# Side-chain replacements in a minibinder against a PaaX-like repressor domain

The binder covered a mostly helical surface rich in arginine and lysine, with a few glutamates and tyrosines among them. This surface belongs to a Parcubacteria group protein described as a transcriptional repressor PaaX-like central Cas2-like domain-containing protein, and the sequence used may be just one domain of it.

Target: MNKRSSQPLTKVILALIRDLGESVVDFGKLWSAIASRYGSAYGRGGRGYVAELKKIHNQAELRRKLSELQRRKYIDIHRVGNKFSLELTEKGRSYNQARTWRESLPHRKGWFTVVVFDIPEQMSVERRLWRKMLKVGGFKKLQQSVWVSQLNSYDVVANFIRSAKVGKWVNVYQATDFLISPK

Starting binder, 71 residues: MSEEEKEILKLLEEADEEFKKKGKTPKDREKIYQKYAEKIEKVMGDNPEEADDDALDEAFAALYEVEEKNQ

Folding the sequences together gives this model.
Amino acid sequence: MNKRSSQPLTKVILALIRDLGESVVDFGKLWSAIASRYGSAYGRGGRGYVAELKKIHNQAELRRKLSELQRRKYIDIHRVGNKFSLELTEKGRSYNQARTWRESLPHRKGWFTVVVFDIPEQMSVERRLWRKMLKVGGFKKLQQSVWVSQLNSYDVVANFIRSAKVGKWVNVYQATDFLISPK
Amino acid sequence: MSEEEKEILKLLEEADEEFKKKGKTPKDREKIYQKYAEKIEKVMGDNPEEADDDALDEAFAALYEVEEKNQ
Repeated sequence: MNKRSSQPLTKVILALIRDLGESVVDFGKLWSAIASRYGSAYGRGGRGYVAELKKIHNQAELRRKLSELQRRKYIDIHRVGNKFSLELTEKGRSYNQARTWRESLPHRKGWFTVVVFDIPEQMSVERRLWRKMLKVGGFKKLQQSVWVSQLNSYDVVANFIRSAKVGKWVNVYQATDFLISPK
Repeated sequence: MSEEEKEILKLLEEADEEFKKKGKTPKDREKIYQKYAEKIEKVMGDNPEEADDDALDEAFAALYEVEEKNQ
């Protein structure tokens, strides 16, 4: 029985596609390759990925999940003869990035990671993507365009802001001593 | 319960009825599944403050269980 887990299938499947890279496979071999590539696991994520992948009981469930992710714009699926290729979209890559923020350890008590953004209205896709990343990354909306997390994700978020070259519109802080404590 | 959650439960009930009445072959079951999966996606939307992907995975798992119970 495929019951709900502590590791959502969206997270697990998108992480797997990132790790496999762009591959041209038939569907049956994809199923087998997915199940076999994480046969042993270490650390917080690897073992959890294997456990979640083993909950997919058959190829039909996998096909359904891939179709769902394609409709939600996380992946592109291209048919290549009797095989297909999978690749992450920008949304899919951004999701995977933001999940790493959620995996950060908690800040010490009273400390928070704060993200502030001021993305122009005409860049509506980028604004929606950033709100999605923050929610996926374990942030809660404190107020319009101000998001807060008790996770110690400052360094990983700062690195992403620098590498994506969005510092003009997005900043990140380590913060304490809030007059009204964030929840 | 939120309006979103109420609508998802209603869709699951409708799916249950449709699987019972029309879900006789694997092909028919797949059509029904995709129909309701798409409706669930529309209810939850794809906006920056939408229900998170974990909630969608939960709803799809529930839809799968509705199908299984009617086989």

Every structure and binding effect described here was computed, not measured. At the start, the binder's second helix lay against the target's Arg64, Glu68 and Arg71, while its third helix reached Leu9, Thr10, Lys65, Arg72 and their neighbours. Each step altered the running best, the most favorable design up to that point.

## Pro48 to Lys and Asp53 to Tyr

Pro48 to Lys with Asp53 to Tyr gave a much poorer predicted binder than the running best. Pro48, in a loop, had no lasting target contact. Asp53, on the third helix, had formed salt bridges with the target's Arg72 and Lys132, hydrogen-bonded to Tyr74, and rested against Tyr74 and Tyr95. The variant could not be placed reliably on the target. A bulky, neutral ring probably suited this charged site badly, though the two replacements were not separated.

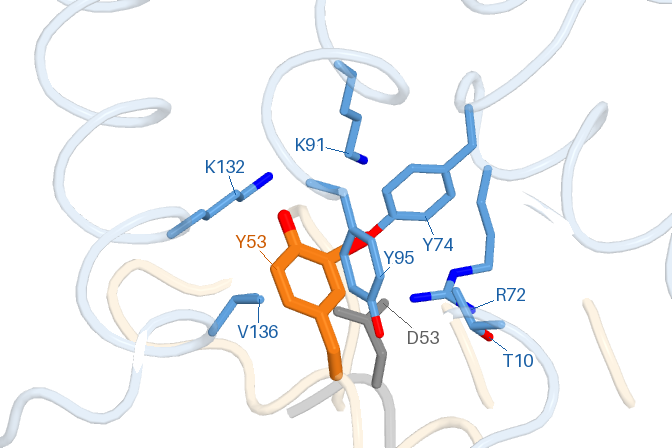
Asp53 to Tyr near the target's Arg72, Tyr74, Tyr95 and Lys132, with the old side chain gray, the new one orange and target residues blue. Throughout, dashed lines are the polar contacts of just the one model drawn; the text counts only contacts that most of the models share.

## Phe60 to Tyr

The Phe60 to Tyr variant was predicted to bind more strongly than the running best. On the third helix, phenylalanine had lain against the target's Glu68; tyrosine kept that contact and also reached Arg72. Its hydroxyl makes the ring longer and more polar, which plausibly suited these charged neighbours. This design became the running best.

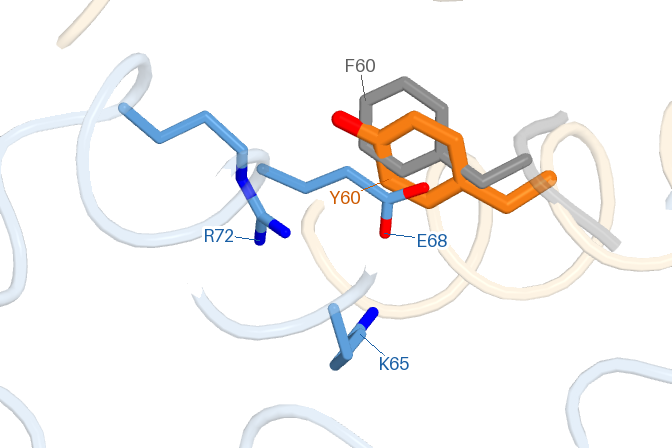
Phe60 to Tyr beside the target's Lys65, Glu68 and Arg72.

## Tyr33 to Ala and Glu41 to Arg

Together, Tyr33 to Ala and Glu41 to Arg greatly weakened the modelled interaction. On the second helix, Tyr33 had leaned on the target's Arg64 and hydrogen-bonded to Glu68, while Glu41 had formed a salt bridge with Arg71. No dependable binding arrangement emerged. Either removing the ring or setting a positive charge beside Arg71 could have been responsible.

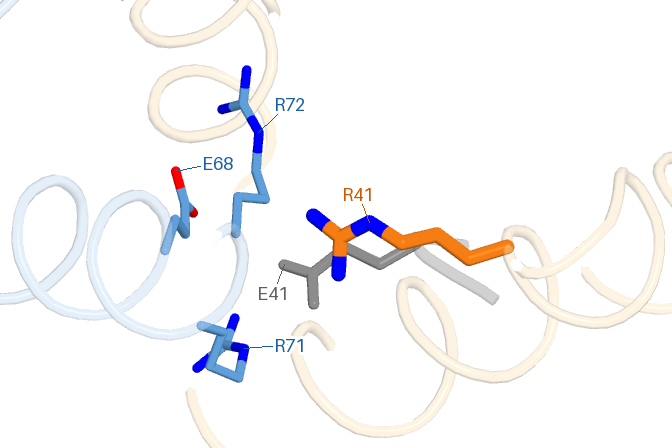
Glu41 to Arg, with the variant overlaid on the earlier pose, near the target's Glu68, Arg71 and Arg72.

## Glu38 to Lys

With Glu38 to Lys, the binder was expected to hold about as tightly as the running best. Both side chains lay against the target's Arg71 from the second helix. The glutamate had made no salt bridge there, which may explain why reversing its charge was tolerated. Elsewhere, the binder's Asp57 lost its salt bridge to Lys65. The replacement was not kept.

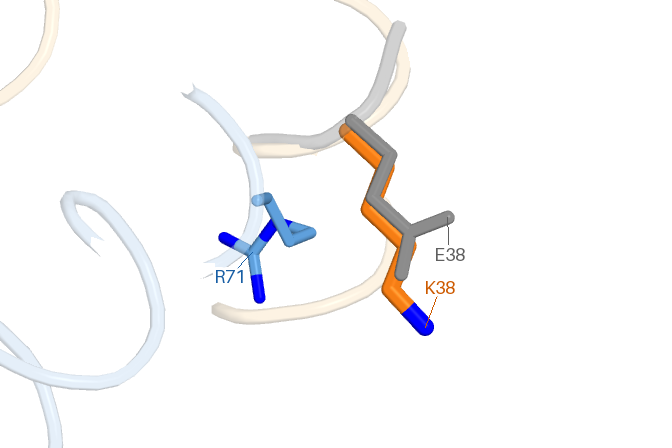
Glu38 to Lys next to the target's Arg71.

## Glu50 to Pro and Asp57 to Ser

Grafting Glu50 to Pro and Asp57 to Ser onto the running best sharply loosened its predicted grip. The loop backbone at Glu50 had hydrogen-bonded to the target's Lys135, whereas proline made no lasting contact. Asp57, on the third helix, had nestled against the target's Leu9 and Thr10, hydrogen-bonding to both backbones and the Thr10 side chain, and had paired with Lys65. Serine instead hydrogen-bonded to Lys65 and Glu68.

The binder also shifted, with its Glu30 and Tyr33 moving from the target's Arg64 to Arg71. Losing the aspartate's network was a likely cause, although the proline may have contributed.

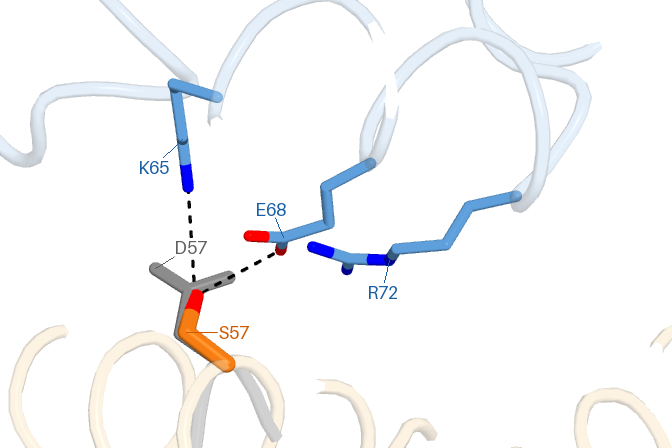
Asp57 to Ser, with the old binder overlaid on the new pose, near the target's Lys65, Glu68 and Arg72.

## Leu56 to Lys

Carrying Leu56 to Lys, the binder was computed to be far weaker than the running best. Leucine, on the third helix, had rested against the target's Arg72, and with lysine no convincing complex formed. An arginine's hydrocarbon stem can support nonpolar packing, whereas a second positive charge was probably repelled.

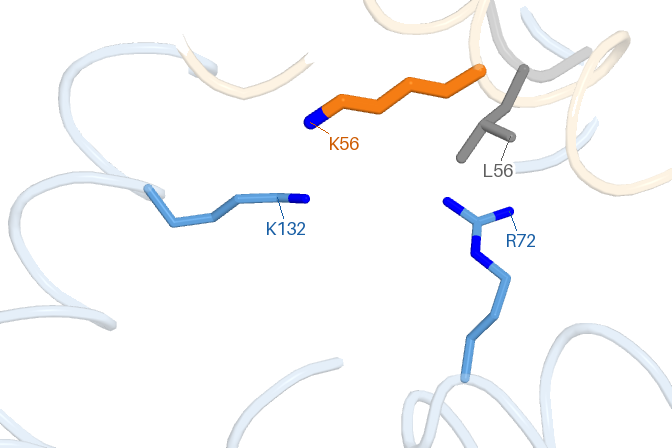
Leu56 to Lys near the target's Arg72 and Lys132.

## Glu49 to Asn and Asp53 to Thr

Glu49 to Asn with Asp53 to Thr made a much poorer predicted binder. In the running best, the loop residue Glu49 had touched the target's Arg128 and Arg131; asparagine found no regular partner. Thr53 met only Val136, giving up the aspartate's links to Arg72, Lys132, Tyr74 and Tyr95, and the second helix again slid from Arg64 toward Arg71. Both variants lacking Asp53 thus fared badly, suggesting that its charge mattered, but each carried a second replacement.

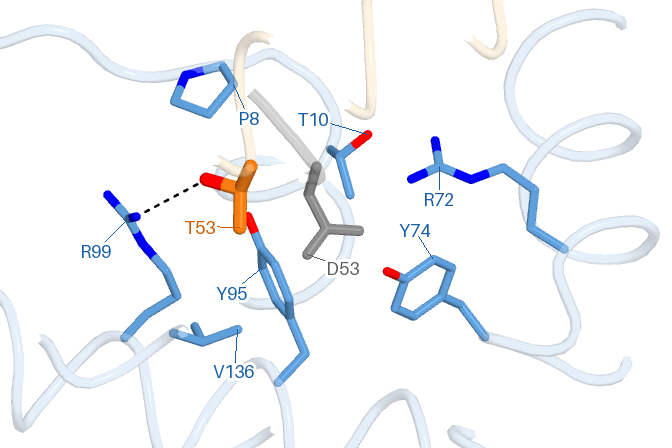
Asp53 to Thr among the target's Arg72, Tyr74, Tyr95 and Val136.

## Asp57 to Arg

The Asp57 to Arg variant was predicted to bind far less strongly than the running best. The aspartate's bonds to the target's Leu9, Thr10 and Lys65 gave way to a complex with no trustworthy geometry. A compact carboxylate readily accepts hydrogen bonds from backbone amides, something neither arginine nor the earlier serine seemed able to reproduce here. This time the effect belonged to position 57 alone.

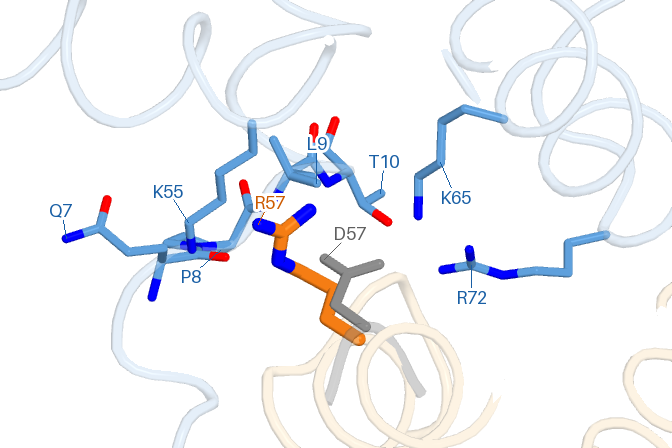
Asp57 to Arg, with the variant overlaid on the earlier pose, near the target's Leu9, Thr10 and Lys65.

## Glu41 to Thr and Glu58 to Asp

Combining Glu41 to Thr and Glu58 to Asp greatly weakened the computed interaction. Threonine touched the target's Arg71 but could not form a salt bridge. Glu58, on the third helix, had lain against the target's Lys3 and Arg4 and hydrogen-bonded to the backbone of Arg4 and Ser5, whereas the shorter aspartate only grazed Lys3. The binder's Asp57 also lost its packing against Leu9. Lost charge at one position or lost reach at the other could explain the result.

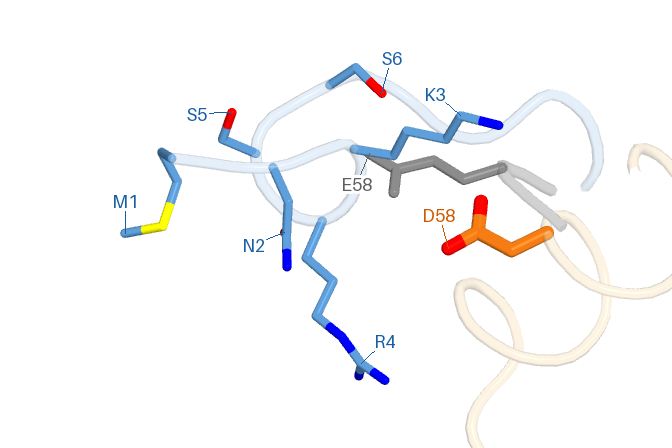
Glu58 to Asp beside the target's Met1 through Ser6.

## Ala37 to Ile

With Ala37 to Ile, the modelled binder was far looser than the running best. Both residues, on the second helix, merely brushed the target's Arg71, so the direct contacts explained little. However, the binder's Glu38 lost touch with Arg71 and its Asp57 stopped packing against Leu9, hinting that the branched side chain disturbed the fit.

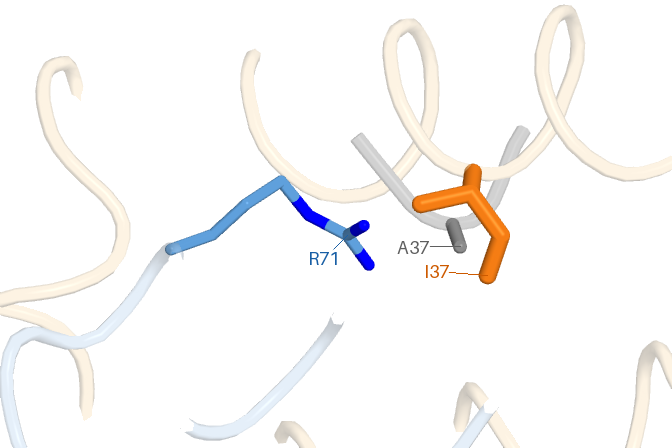
Ala37 to Ile near the target's Arg71.

## Glu30 to His

Introducing Glu30 to His markedly loosened the predicted grip. Glutamate, on the second helix, had formed a salt bridge with the target's Arg64, which histidine scarcely reached. A shorter, mostly neutral side chain was presumably a poor partner for the arginine.

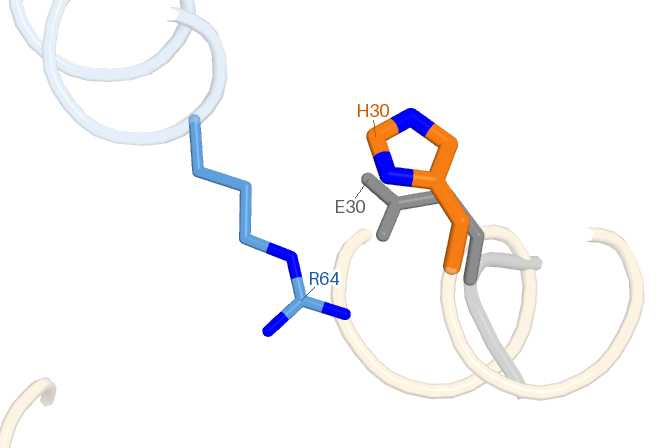
Glu30 to His beside the target's Arg64.

## Pro48 to Tyr and Glu68 to Met

Carrying Pro48 to Tyr and Glu68 to Met, the binder was predicted to be stronger than the running best. Neither the loop position nor the binder's residue 68, on the third helix, had lasting target contact before or after. The contacts therefore did not explain the gain, and neither replacement could be credited alone. Both joined Tyr60 in the new running best.

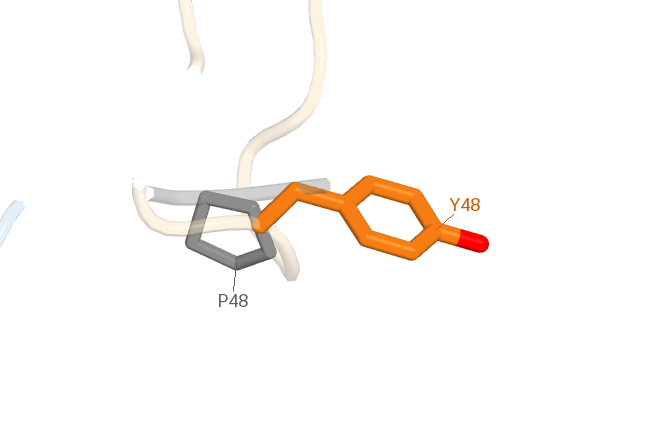
Pro48 to Tyr, with no target residue near enough to be drawn.

## Glu58 to Gln

Glu58 to Gln left the binder on par with the running best in the prediction. Glutamate had now formed a salt bridge with the target's Lys3, while glutamine touched Met1 instead. The binder's Asp54 also lost its salt bridge to Arg99. These two charge pairs were apparently dispensable here, but the replacement was not kept.

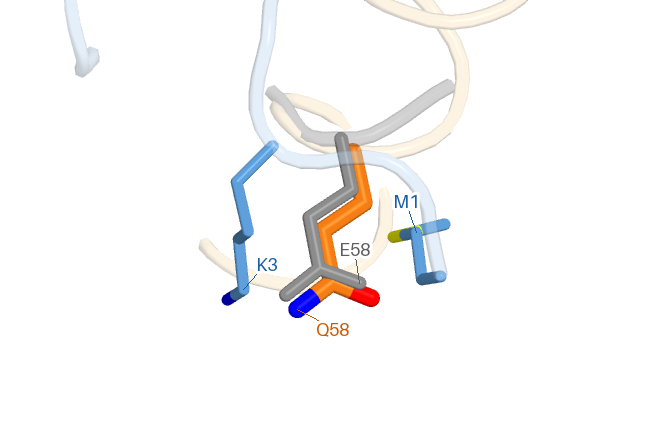
Glu58 to Gln near the target's Met1 and Lys3.

## Glu41 to Gln

The Glu41 to Gln variant was expected to bind far less strongly than the running best. Glutamine traded the salt bridge with the target's Arg71 for a hydrogen bond to its backbone and packing against Arg71 and Arg72. The binder's Asp57 gained a salt bridge to Arg72 but stopped packing against Leu9 and Thr10. Since glutamine nearly matches glutamate in size, the missing charge was the likely cause, consistent with the arginine and threonine variants.

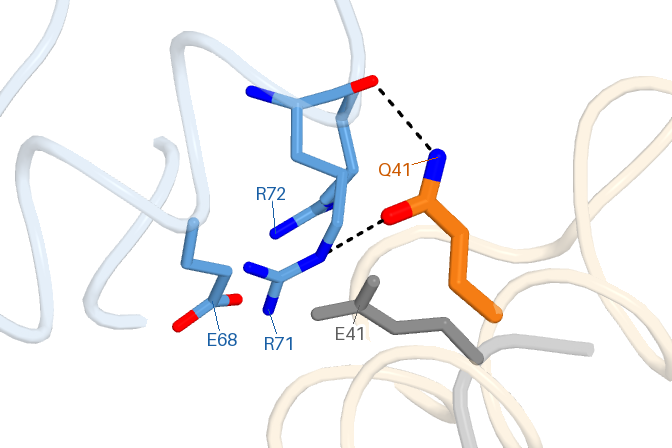
Glu41 to Gln beside the target's Glu68, Arg71 and Arg72.

## Tyr64 to Phe

Tyr64 to Phe left the modelled interaction about as strong as before. On the third helix, tyrosine had touched and hydrogen-bonded to the target's Glu61. Phenylalanine lost that bond but lay against His57, Ala60, Glu61 and Arg64. The binder's Tyr33 gained packing against Glu68, while its Glu30 lost the salt bridge to Arg64. Broader packing may have offset the lost polar contacts, and the tyrosine was retained.

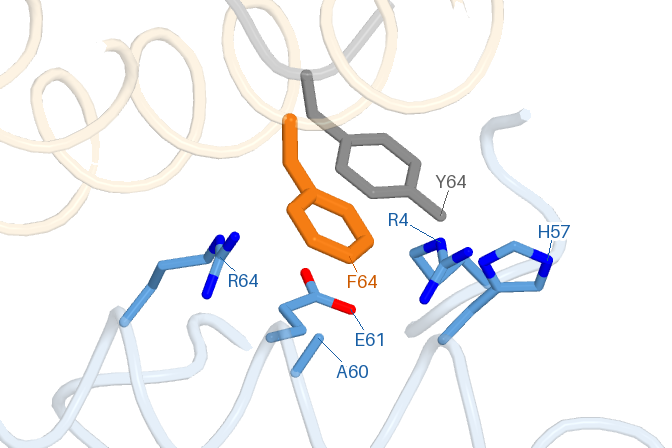
Tyr64 to Phe among the target's His57, Ala60, Glu61 and Arg64.

## The final design and the target's preferences

The best design overall carried Pro48 to Tyr, Phe60 to Tyr and Glu68 to Met. It was predicted to bind far better than the starting design, with a confidently modelled interface.

Final binder: MSEEEKEILKLLEEADEEFKKKGKTPKDREKIYQKYAEKIEKVMGDNYEEADDDALDEAYAALYEVEMKNQ

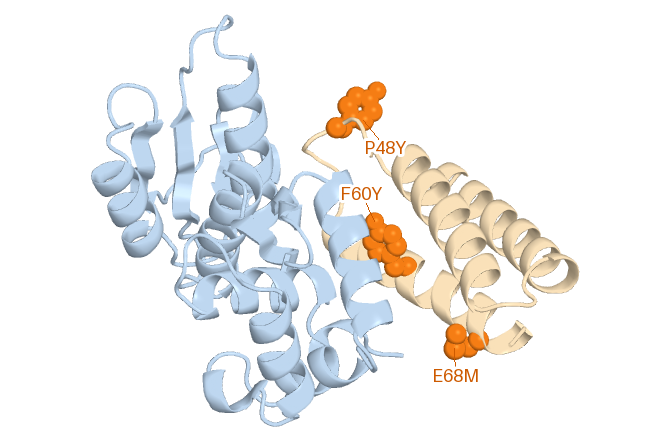
The final complex, with the target pale blue, the binder pale orange and side chains that differ from the start as orange spheres.

The predictions favored acidic binder residues at specific sites: Glu41 against the target's Arg71, Glu30 against Arg64, and Asp57 against Leu9, Thr10 and Lys65. Asp53, between Arg72 and Lys132, and Tyr33, against Arg64 and Glu68, also appeared important, though they were only changed in pairs. Around the target's Arg72, nonpolar Leu56 and the polar ring of Tyr60 were preferred, while binder position 64 accepted either tyrosine or phenylalanine. Tyr48 and Met68 helped as a pair for reasons the contacts did not reveal.

Negative charge was not needed everywhere, since position 38 tolerated lysine and position 58 glutamine. The predictions disfavored removing the acids at 30, 41 and 57, placing a positive side chain at 56 or 57, and adding branched bulk at 37.